# Editing a minibinder against a YD repeat-containing protein

We began with a 92-residue minibinder that had no reliable placement on its target, a YD repeat-containing protein from Pseudomonadota, or possibly one domain of it. Every structure and outcome here came from computation, and none from experiment.

The target: MAEEPSGTCRYFVTYSGVKLPLRLLNELDASQLENRNTYFRGYFDDQDHLVKLQKIVYSEIEMEHRYTYQSDGRLKHAEIIDAEGEVTAMAFD

The starting design: MKLIGNKKDGKFYIIIIYDSEDEYEELAEEIIELVFKKLDELNLEMDQLLPQIIDGKVYLYSAPEENGYEIFKITEEVIKEVDPSVEIELIN

Predicted structure:
């Protein structure tokens, strides 16, 4: 199926970064997911900014980050949702 | 750079500490990409503990005790290729 230009869903092995937003690393194609217990699913907007990141473990979402950005590309808000559904929200200047 | 292995409570913690934000920005992605590529080739996994909302100098992972030393040695090999002066500490 053709991939939509905006709201692109991509898959990754891991991430880097201790500051938000995290950077997803080691991109996978969809065929590589079948042999993996753990991977990351990332959704990107029209400007190629990561807007949603999900850690997938045994086909379940273990953790999710949601990001929104200022018009200049700086991070505006982040939400971190854990496996129990608890939300930690952060605002950035 | 410093690499710490800490075996505790049935887990093996692997900690990478960068000397400065510049060092982290220059090296972290290459190190992480290569470590995880090597782990993938060997069917090994480690879990990056989340979230880490700290200064960009500390990365924390946990591995199963049975694989931890092997993963630690792989991490050491990767880091030494880019920083031969890395300090290595193993806490038992």
């Amino acid at each position: 199926m053709a991939e939509e230009p905006s709201g692109t869903c991509r898959y990754f092995v891991t991430y880097s970064g201790v500051k938000l937003p995290l950077r997803l690393l080691n991109e996978l194609d969809a065929s590589q997911l079948e042999n993996r217990n753990t991977y990351f699913r990332g959704y990107f907007d029209d400007q190629d900014h990561l807007v949603k990141l999900q850690k997938i473990v045994y086909s379940e979402i273990e953790m999710e980050h949601r990001y929104t950005y200022q018009s200049d590309g700086r991070l505006k808000h982040a939400e971190i949702i854990d496996a129990e559904g608890e939300v930690t929200a952060m605002a950035f200047d | 750079m410093k690499l710490i292995g800490n075996k505790k409570d049935g887990k093996f913690y692997i900690i990478i500490i960068y000397d400065s934000e510049d060092e982290y920005e220059e090296l972290a992605e290459e190190i992480i990409e290569l470590v995880f590529k090597k782990l993938d080739e060997l069917n090994l996994e480690m879990d990056q503990l989340l979230p880490q909302i700290i200064d960009g100098k500390v990365y924390l992972y946990s591995a199963p005790e049975e694989n931890g030393y092997e993963i630690f040695k792989i991490t050491e090999e990767v880091i030494k290729e880019v920083d031969p002066s890395v300090e290595i500490e193993l806490i038992n």

Each mutant was compared with the baseline, the best design up to that point. Edited positions always belong to the binder.

## 1. Positions 45 and 49

Our first mutant changed E to D at position 45, in a loop, and L to N at position 49, in strand 3. This was computed to be unfavorable. Neither version settled onto the target, so we had no contacts to explain the difference, and we kept the starting design.

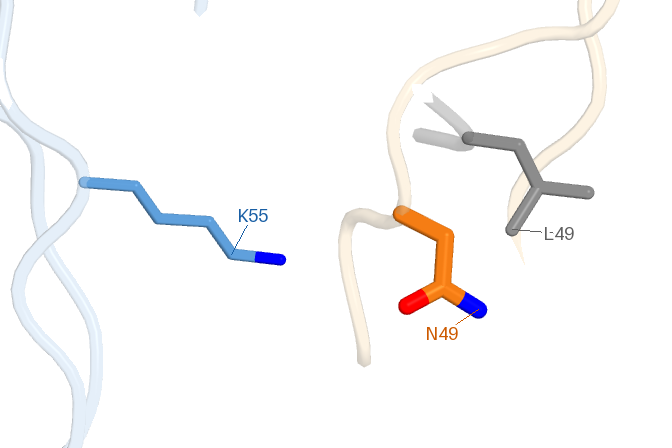
L to N at position 49 near target K55, with the old side chain gray, the new one orange and the target blue, as in all close-ups. Throughout, dashed lines are the polar contacts of just the one model drawn; the discussion ignores those that don't recur across predictions.

## 2. Positions 24 and 55

Next came Y to A at position 24, in helix 1, and D to R at position 55, in a loop. Predicted binding was essentially unchanged. The mutant did find a placement, with A24 against target V18 and R55 making no lasting contact, but it did not replace the baseline.

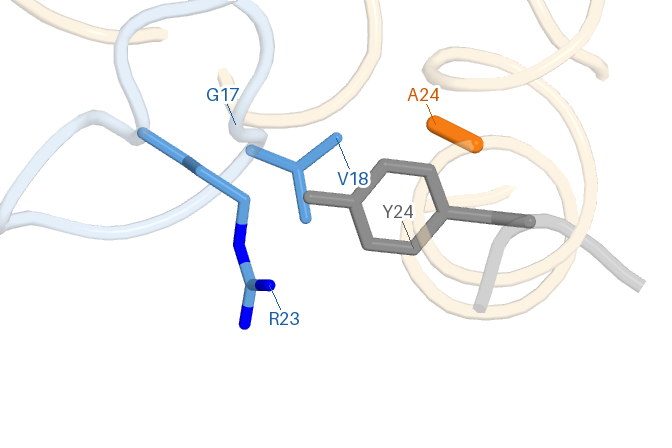
Y to A at position 24, with target G17, V18 and R23.

## 3. Positions 33 and 50

E to D at position 33, in helix 1, together with L to M at position 50, in a loop, was expected to hurt. Both edits were chemically mild, and the binder's placement remained uncertain, leaving the decline unexplained. The starting design stayed.

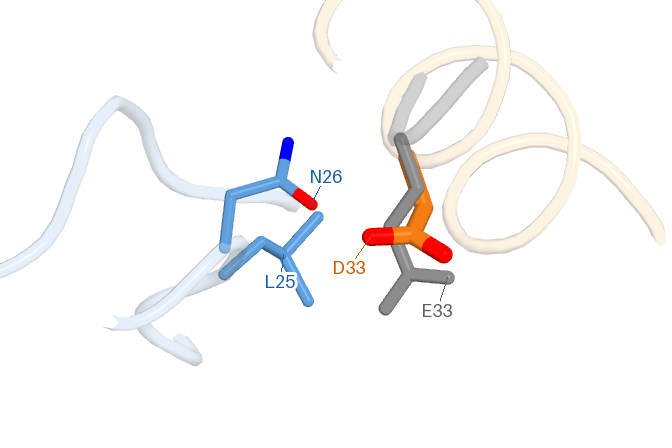
E to D at position 33, with target L25 and N26.

## 4. Positions 33 and 47

With E to K at position 33 and D to Q at position 47, in strand 3, the modelled interface improved dramatically. The binder now sat in a defined place. K33 lay against target L25 and hydrogen-bonded through its backbone to target N26, while Q47 hydrogen-bonded to target K55.

Lysine's long hydrocarbon stem may suit a leucine neighbor, although the two edits were not separated. Both entered the baseline.

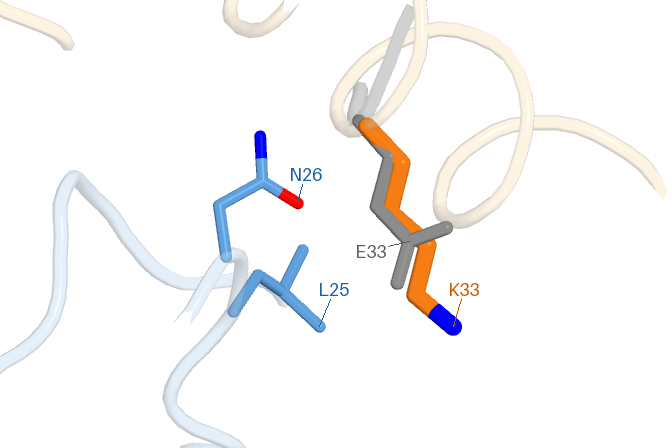
E to K at position 33, with target L25 and N26.

## 5. Positions 36 and 45

F to P at position 36, in helix 1, and E to Q at position 45 were predicted to diminish binding sharply. F36 had covered target V13 and T14, and E45 had hydrogen-bonded to the backbone of target N37 and T38. The mutant lost its defined placement. Proline removes the aromatic ring and tends to break helices, and glutamine removes a charge, so either could have contributed. We kept neither.

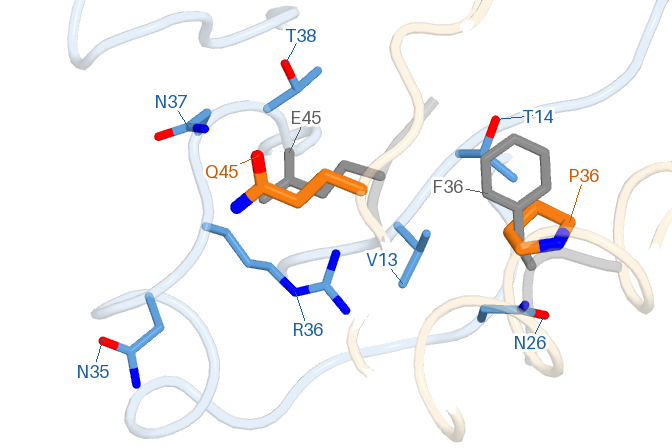
E to Q at position 45 and F to P at position 36, overlaid on the baseline's pose, with target V13, T14, N26, N35, R36, N37 and T38.

## 6. Positions 50 and 60

Changing L to P at position 50 and L to D at position 60, in strand 5, was computed to be favorable. L50 had rested on target Y15 and made a backbone hydrogen bond to it, whereas P50 only grazed it. Position 60 had no persistent target contact either way.

The contacts did not explain the gain, though proline may have stiffened the loop. We carried both edits forward.

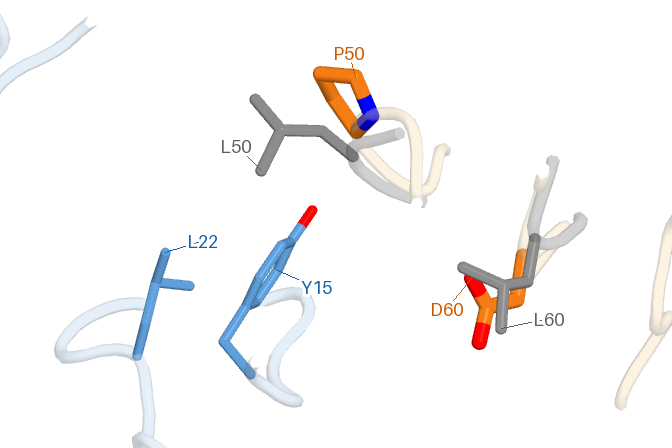
L to P at position 50 and L to D at position 60, with target Y15 and L22.

## 7. Positions 33 and 51

The modelled interface deteriorated badly after K to N at position 33 and P to I at position 51, in a loop. Unlike K33, the shorter N33 hardly reached target L25 and N26. P51 had touched target V18, but I51 leaned on target Y15.

Elsewhere, binder E21 lost its salt bridge to target K19, and binder Q48 lost its hydrogen bond to the target Y15 backbone. This suggested a wider shift in seating. The baseline held.

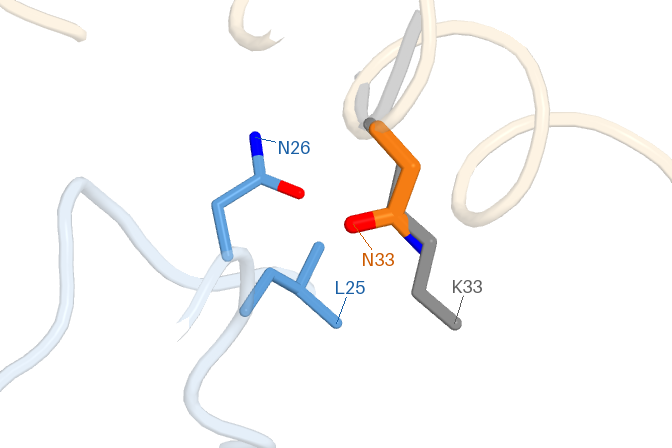
K to N at position 33, with target L25 and N26.

## 8. Positions 25 and 29

In helix 1, E to A at position 25 and E to L at position 29 were expected to hurt severely. Both glutamates had formed salt bridges with target R23, and E29 had also touched target L25. The mutant could not be placed reliably, plausibly because that arginine had lost both acidic partners. We dropped it.

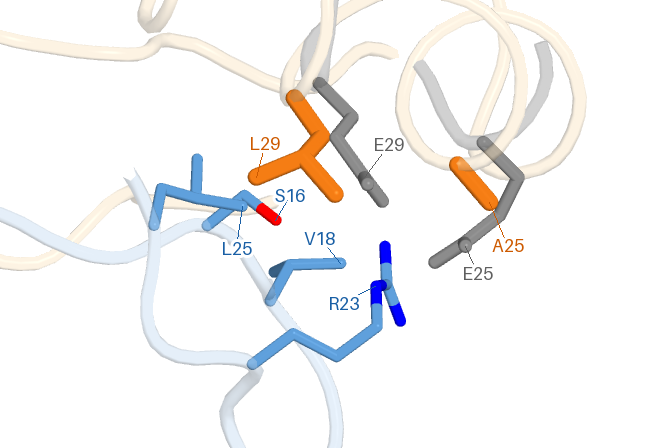
E to L at position 29 and E to A at position 25, overlaid on the baseline's pose, with target S16, V18, R23 and L25.

## 9. Positions 32 and 58

I to T at position 32, in helix 1, with V to E at position 58, in strand 5, was computed to be strongly unfavorable. I32 had spanned target S16 and L25, while T32 reached only L25. E58 still touched target V18, but put a charge where valine had offered a nonpolar surface. Both edits probably weakened hydrophobic packing, and neither was retained.

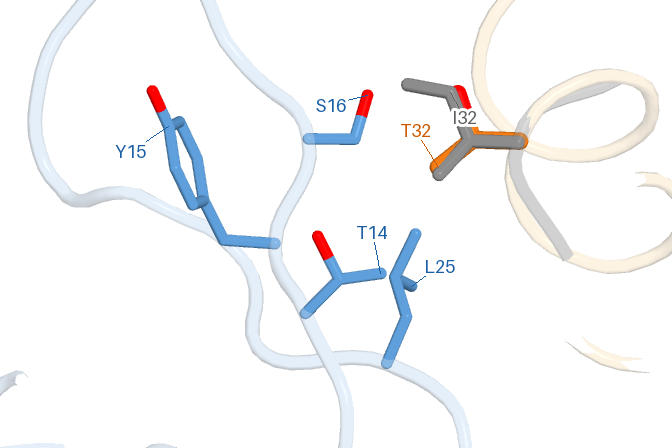
I to T at position 32, with target T14, Y15, S16 and L25.

## 10. Positions 45 and 48

A steep fall in binding was predicted for E to L at position 45 with Q to D at position 48, in strand 3. E45 had hydrogen-bonded to target N37. Q48 had lain against target Y15, hydrogen-bonding to its backbone and to target T14.

The mutant had no dependable placement. Leucine's side chain cannot hydrogen-bond, and aspartate lacks glutamine's reach and donor group, so both were suspects. The baseline stood.

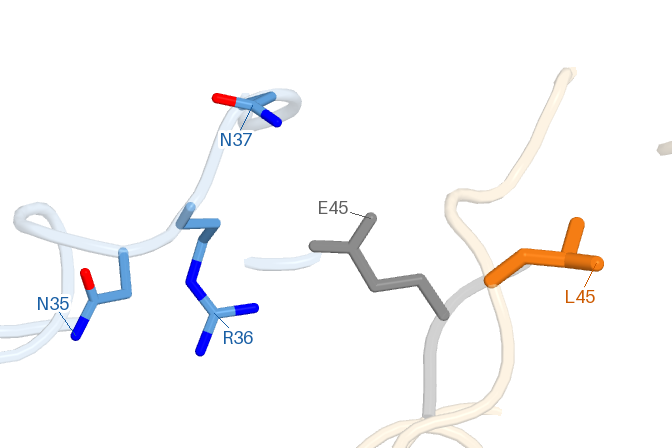
E to L at position 45, with target N35, R36 and N37.

## 11. Positions 25 and 37

Two helix 1 edits, E to Y at position 25 and K to N at position 37, left the modelled interface about as good as before. Y25 gave up the salt bridge to target R23, but touched target V18 and hydrogen-bonded to the backbone of target V18 and K19. Binder N37 hydrogen-bonded to target N26, which K37 had only brushed.

The new contacts may have offset the loss, with binder E29 still available for the arginine. We stayed with the baseline.

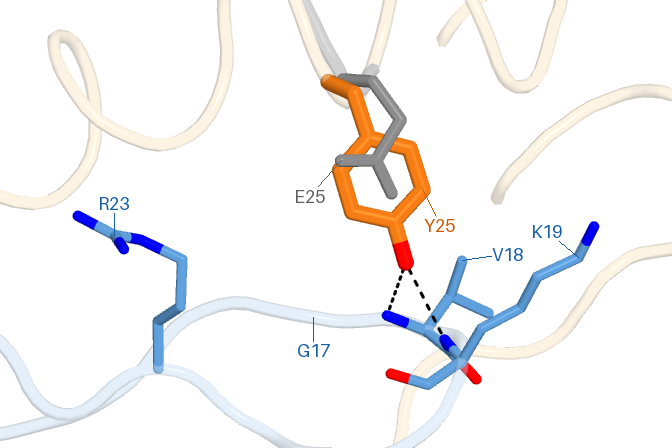
E to Y at position 25, with target G17, V18, K19 and R23.

## 12. Positions 45, 48 and 53

This mutant combined E to D at position 45, Q to L at position 48 and I to V at position 53, in strand 4. It was expected to hurt. D45 kept its charge but lost hold of target N37, suggesting that length mattered. L48 lost glutamine's hydrogen bonds and only skimmed target T14 and Y15. V53, like isoleucine, still met target V18. None went forward.

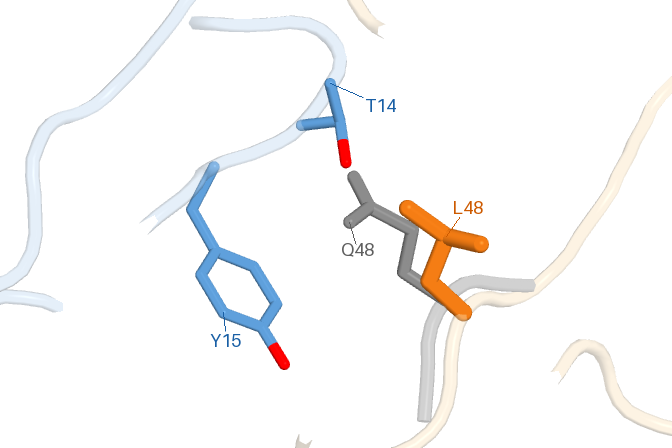
Q to L at position 48, with target T14 and Y15.

## 13. Positions 29 and 50

With E to H at position 29 and P to M at position 50, the modelled interface deteriorated. H29 sat against target R23 without glutamate's salt bridge or its contact with target L25. M50 grazed target Y15 just as proline had. The lost charge pairing was the more visible explanation, though a looser loop could also have mattered. We set both aside.

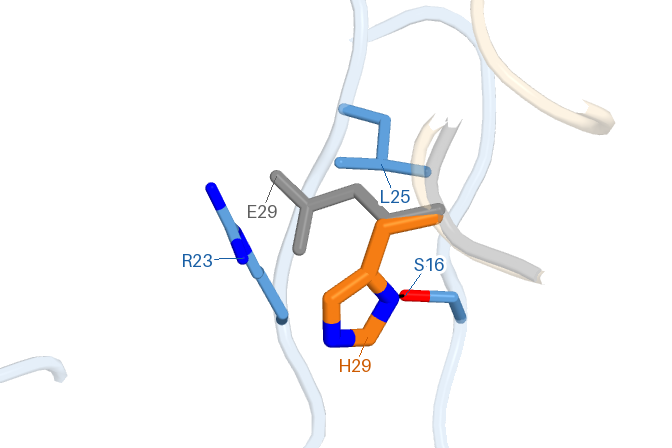
E to H at position 29, with target S16, R23 and L25.

## 14. Positions 36, 47 and 63

F to Y at position 36, Q to D at position 47 and A to V at position 63, in strand 5, were predicted to boost binding. Y36 kept an aromatic ring over target V13 and T14. Q47 had by now only faint contact with target T38, K55 and V57, whereas the restored aspartate formed a salt bridge with K55. Position 63 still had no regular target partner.

Binder E45 also gained contact with target R36 and N37 and a hydrogen bond to the target T38 backbone. The salt bridge was a plausible contributor, but no edit was isolated. All three joined the baseline.

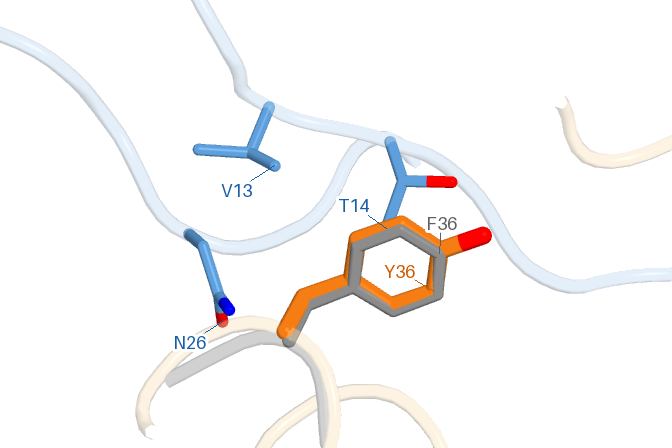
F to Y at position 36, with target V13, T14 and N26.

## 15. Positions 36, 48 and 49

We then tried Y to Q at position 36, Q to S at position 48 and L to D at position 49, which proved highly unfavorable in the computation. The binder no longer docked consistently. Gone were the ring over target V13 and T14, glutamine's hydrogen bonds to target T14 and Y15, and L49's backbone hydrogen bond to target Y15. With so much disturbed along one target strand, we could not single out a cause. The baseline remained.

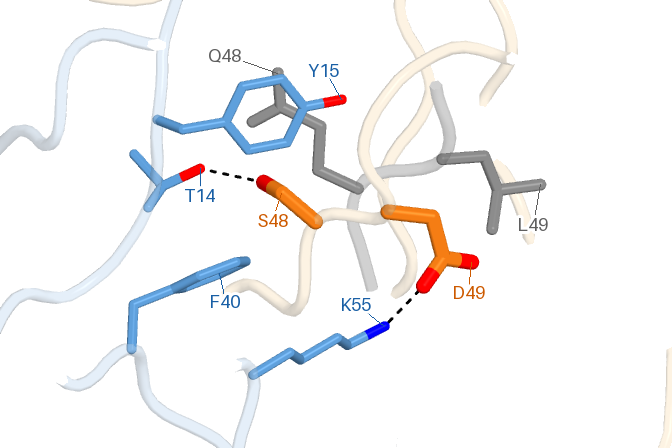
Q to S at position 48 and L to D at position 49, with target T14, Y15, F40 and K55.

## 16. Positions 24 and 33

Y to M at position 24 and K to R at position 33 were expected to hurt greatly. M24 still lay against target G17 and V18, but lacked tyrosine's hydrogen bond to the G17 backbone. R33 kept its contacts with target N26 and lost target L25, hinting that positive charge alone could not replace lysine's fit. Neither edit was kept.

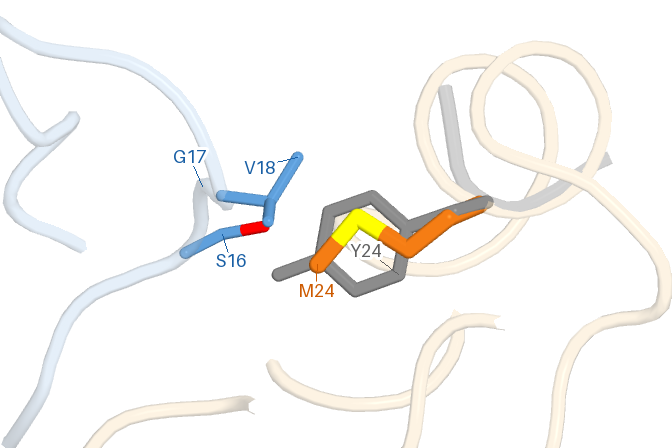
Y to M at position 24, with target S16, G17 and V18.

## 17. Positions 37, 40 and 48

For K to N at position 37, D to W at position 40, in helix 1, and Q to V at position 48, the modelled interface deteriorated drastically. The placement became uncertain. K37 had scarcely met target N26, and its edit had been tolerated in mutant 11. Likelier causes were the loss of D40's salt bridge to target R36 and of Q48's hydrogen bonds to target T14 and Y15. We discarded the mutant.

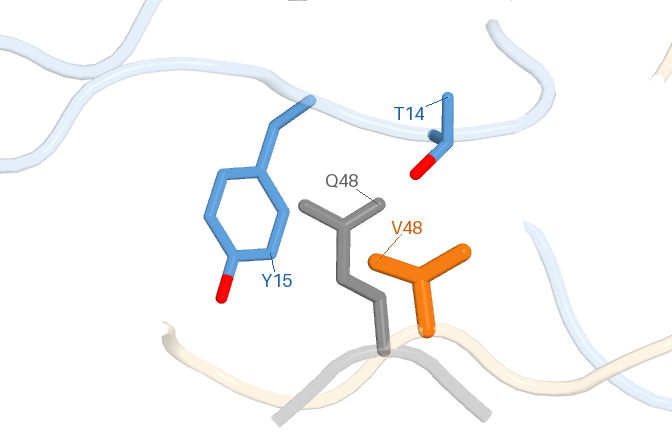
Q to V at position 48, with target T14 and Y15.

## 18. Positions 24 and 49

Y to E at position 24, paired with L to I at position 49, was predicted to diminish binding heavily. No trustworthy pose remained. Glutamate put a charge where tyrosine had covered target G17 and V18. L49 had bonded to target Y15 through its backbone, so isoleucine's branching might have acted indirectly, by altering the strand's packing. The baseline was unchanged.

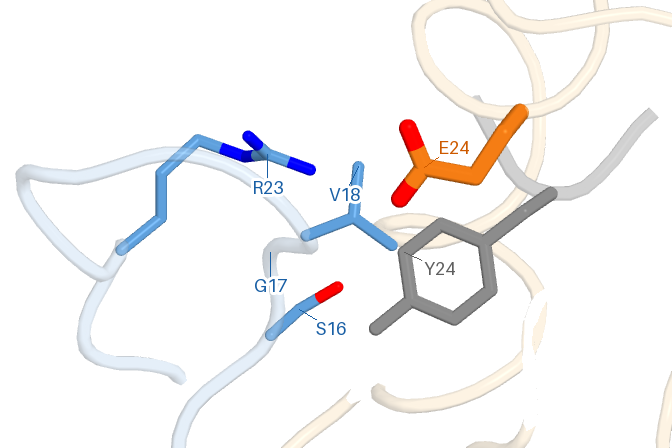
Y to E at position 24, with target S16, G17, V18 and R23.

## 19. Positions 36, 37 and 49

Y to E at position 36, K to A at position 37 and L to W at position 49 were computed to be very unfavorable. E36 still touched target V13 and T14, though with a charge in place of a ring. A37, like lysine, was marginal to target N26. W49 lost the backbone hydrogen bond to target Y15.

Binder Q48 also stopped resting against target Y15, and binder E65 lost a hydrogen bond to target N37. Bulky tryptophan may have displaced the strand. We kept the baseline.

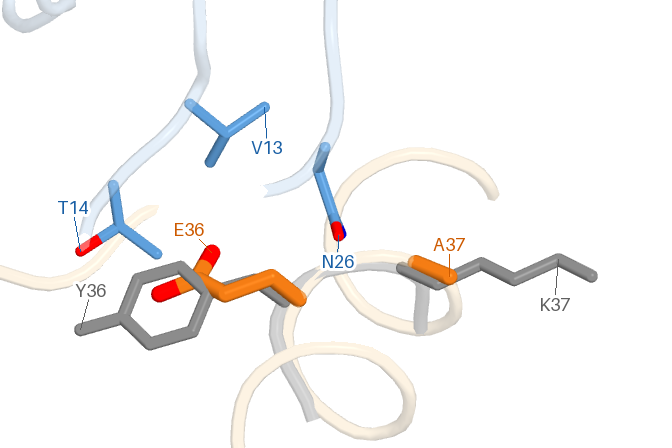
Y to E at position 36 and K to A at position 37, with target V13, T14 and N26.

## The final design

Mutant 14 was the best overall, with a confidently modelled interface and far better predicted binding than the start. It carried K33, Y36, P50, D60 and V63, with position 47 back at its original aspartate.

Its sequence: MKLIGNKKDGKFYIIIIYDSEDEYEELAEEIIKLVYKKLDELNLEMDQLPPQIIDGKVYDYSVPEENGYEIFKITEEVIKEVDPSVEIELIN

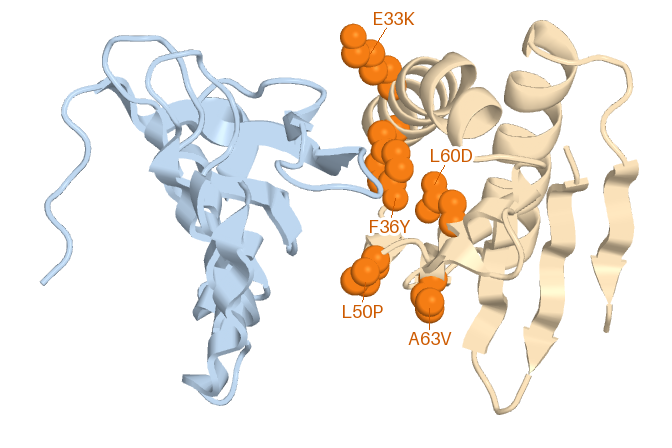
The whole final complex, with the target pale blue, the binder pale orange and side chains that differ from the start as orange spheres.

## What this target wanted

Because edits came in groups, these preferences remained inferences. Along helix 1, the predictions favored nonpolar cover for the target's strand surface: isoleucine at 32 and lysine at 33 against target L25, and an aromatic ring at 36 over target V13 and T14. Once the binder was seated, they also favored tyrosine at 24 beside target G17 and V18, with binder P51 and I53 adding contact to V18.

Acidic residues met the target's positive charges: binder E21 paired with K19, E25 and E29 with R23, D40 with R36, and D47 with K55. Positions 25 and 47 showed some latitude, accommodating tyrosine and glutamine respectively.

For hydrogen bonding, the predictions favored glutamine at 48 and leucine at 49, the latter using its backbone, along target T14 and Y15. They also favored a full-length glutamate at 45 reaching target N37 and T38, with binder E65 bonding nearby to target N37 and Y58.

They argued against proline at 36, charges on the nonpolar contacts at 24, 36 and 58, and removing both acids facing target R23. Even conservative replacements at 33, 45 and 49 appeared only in mutants expected to bind less well.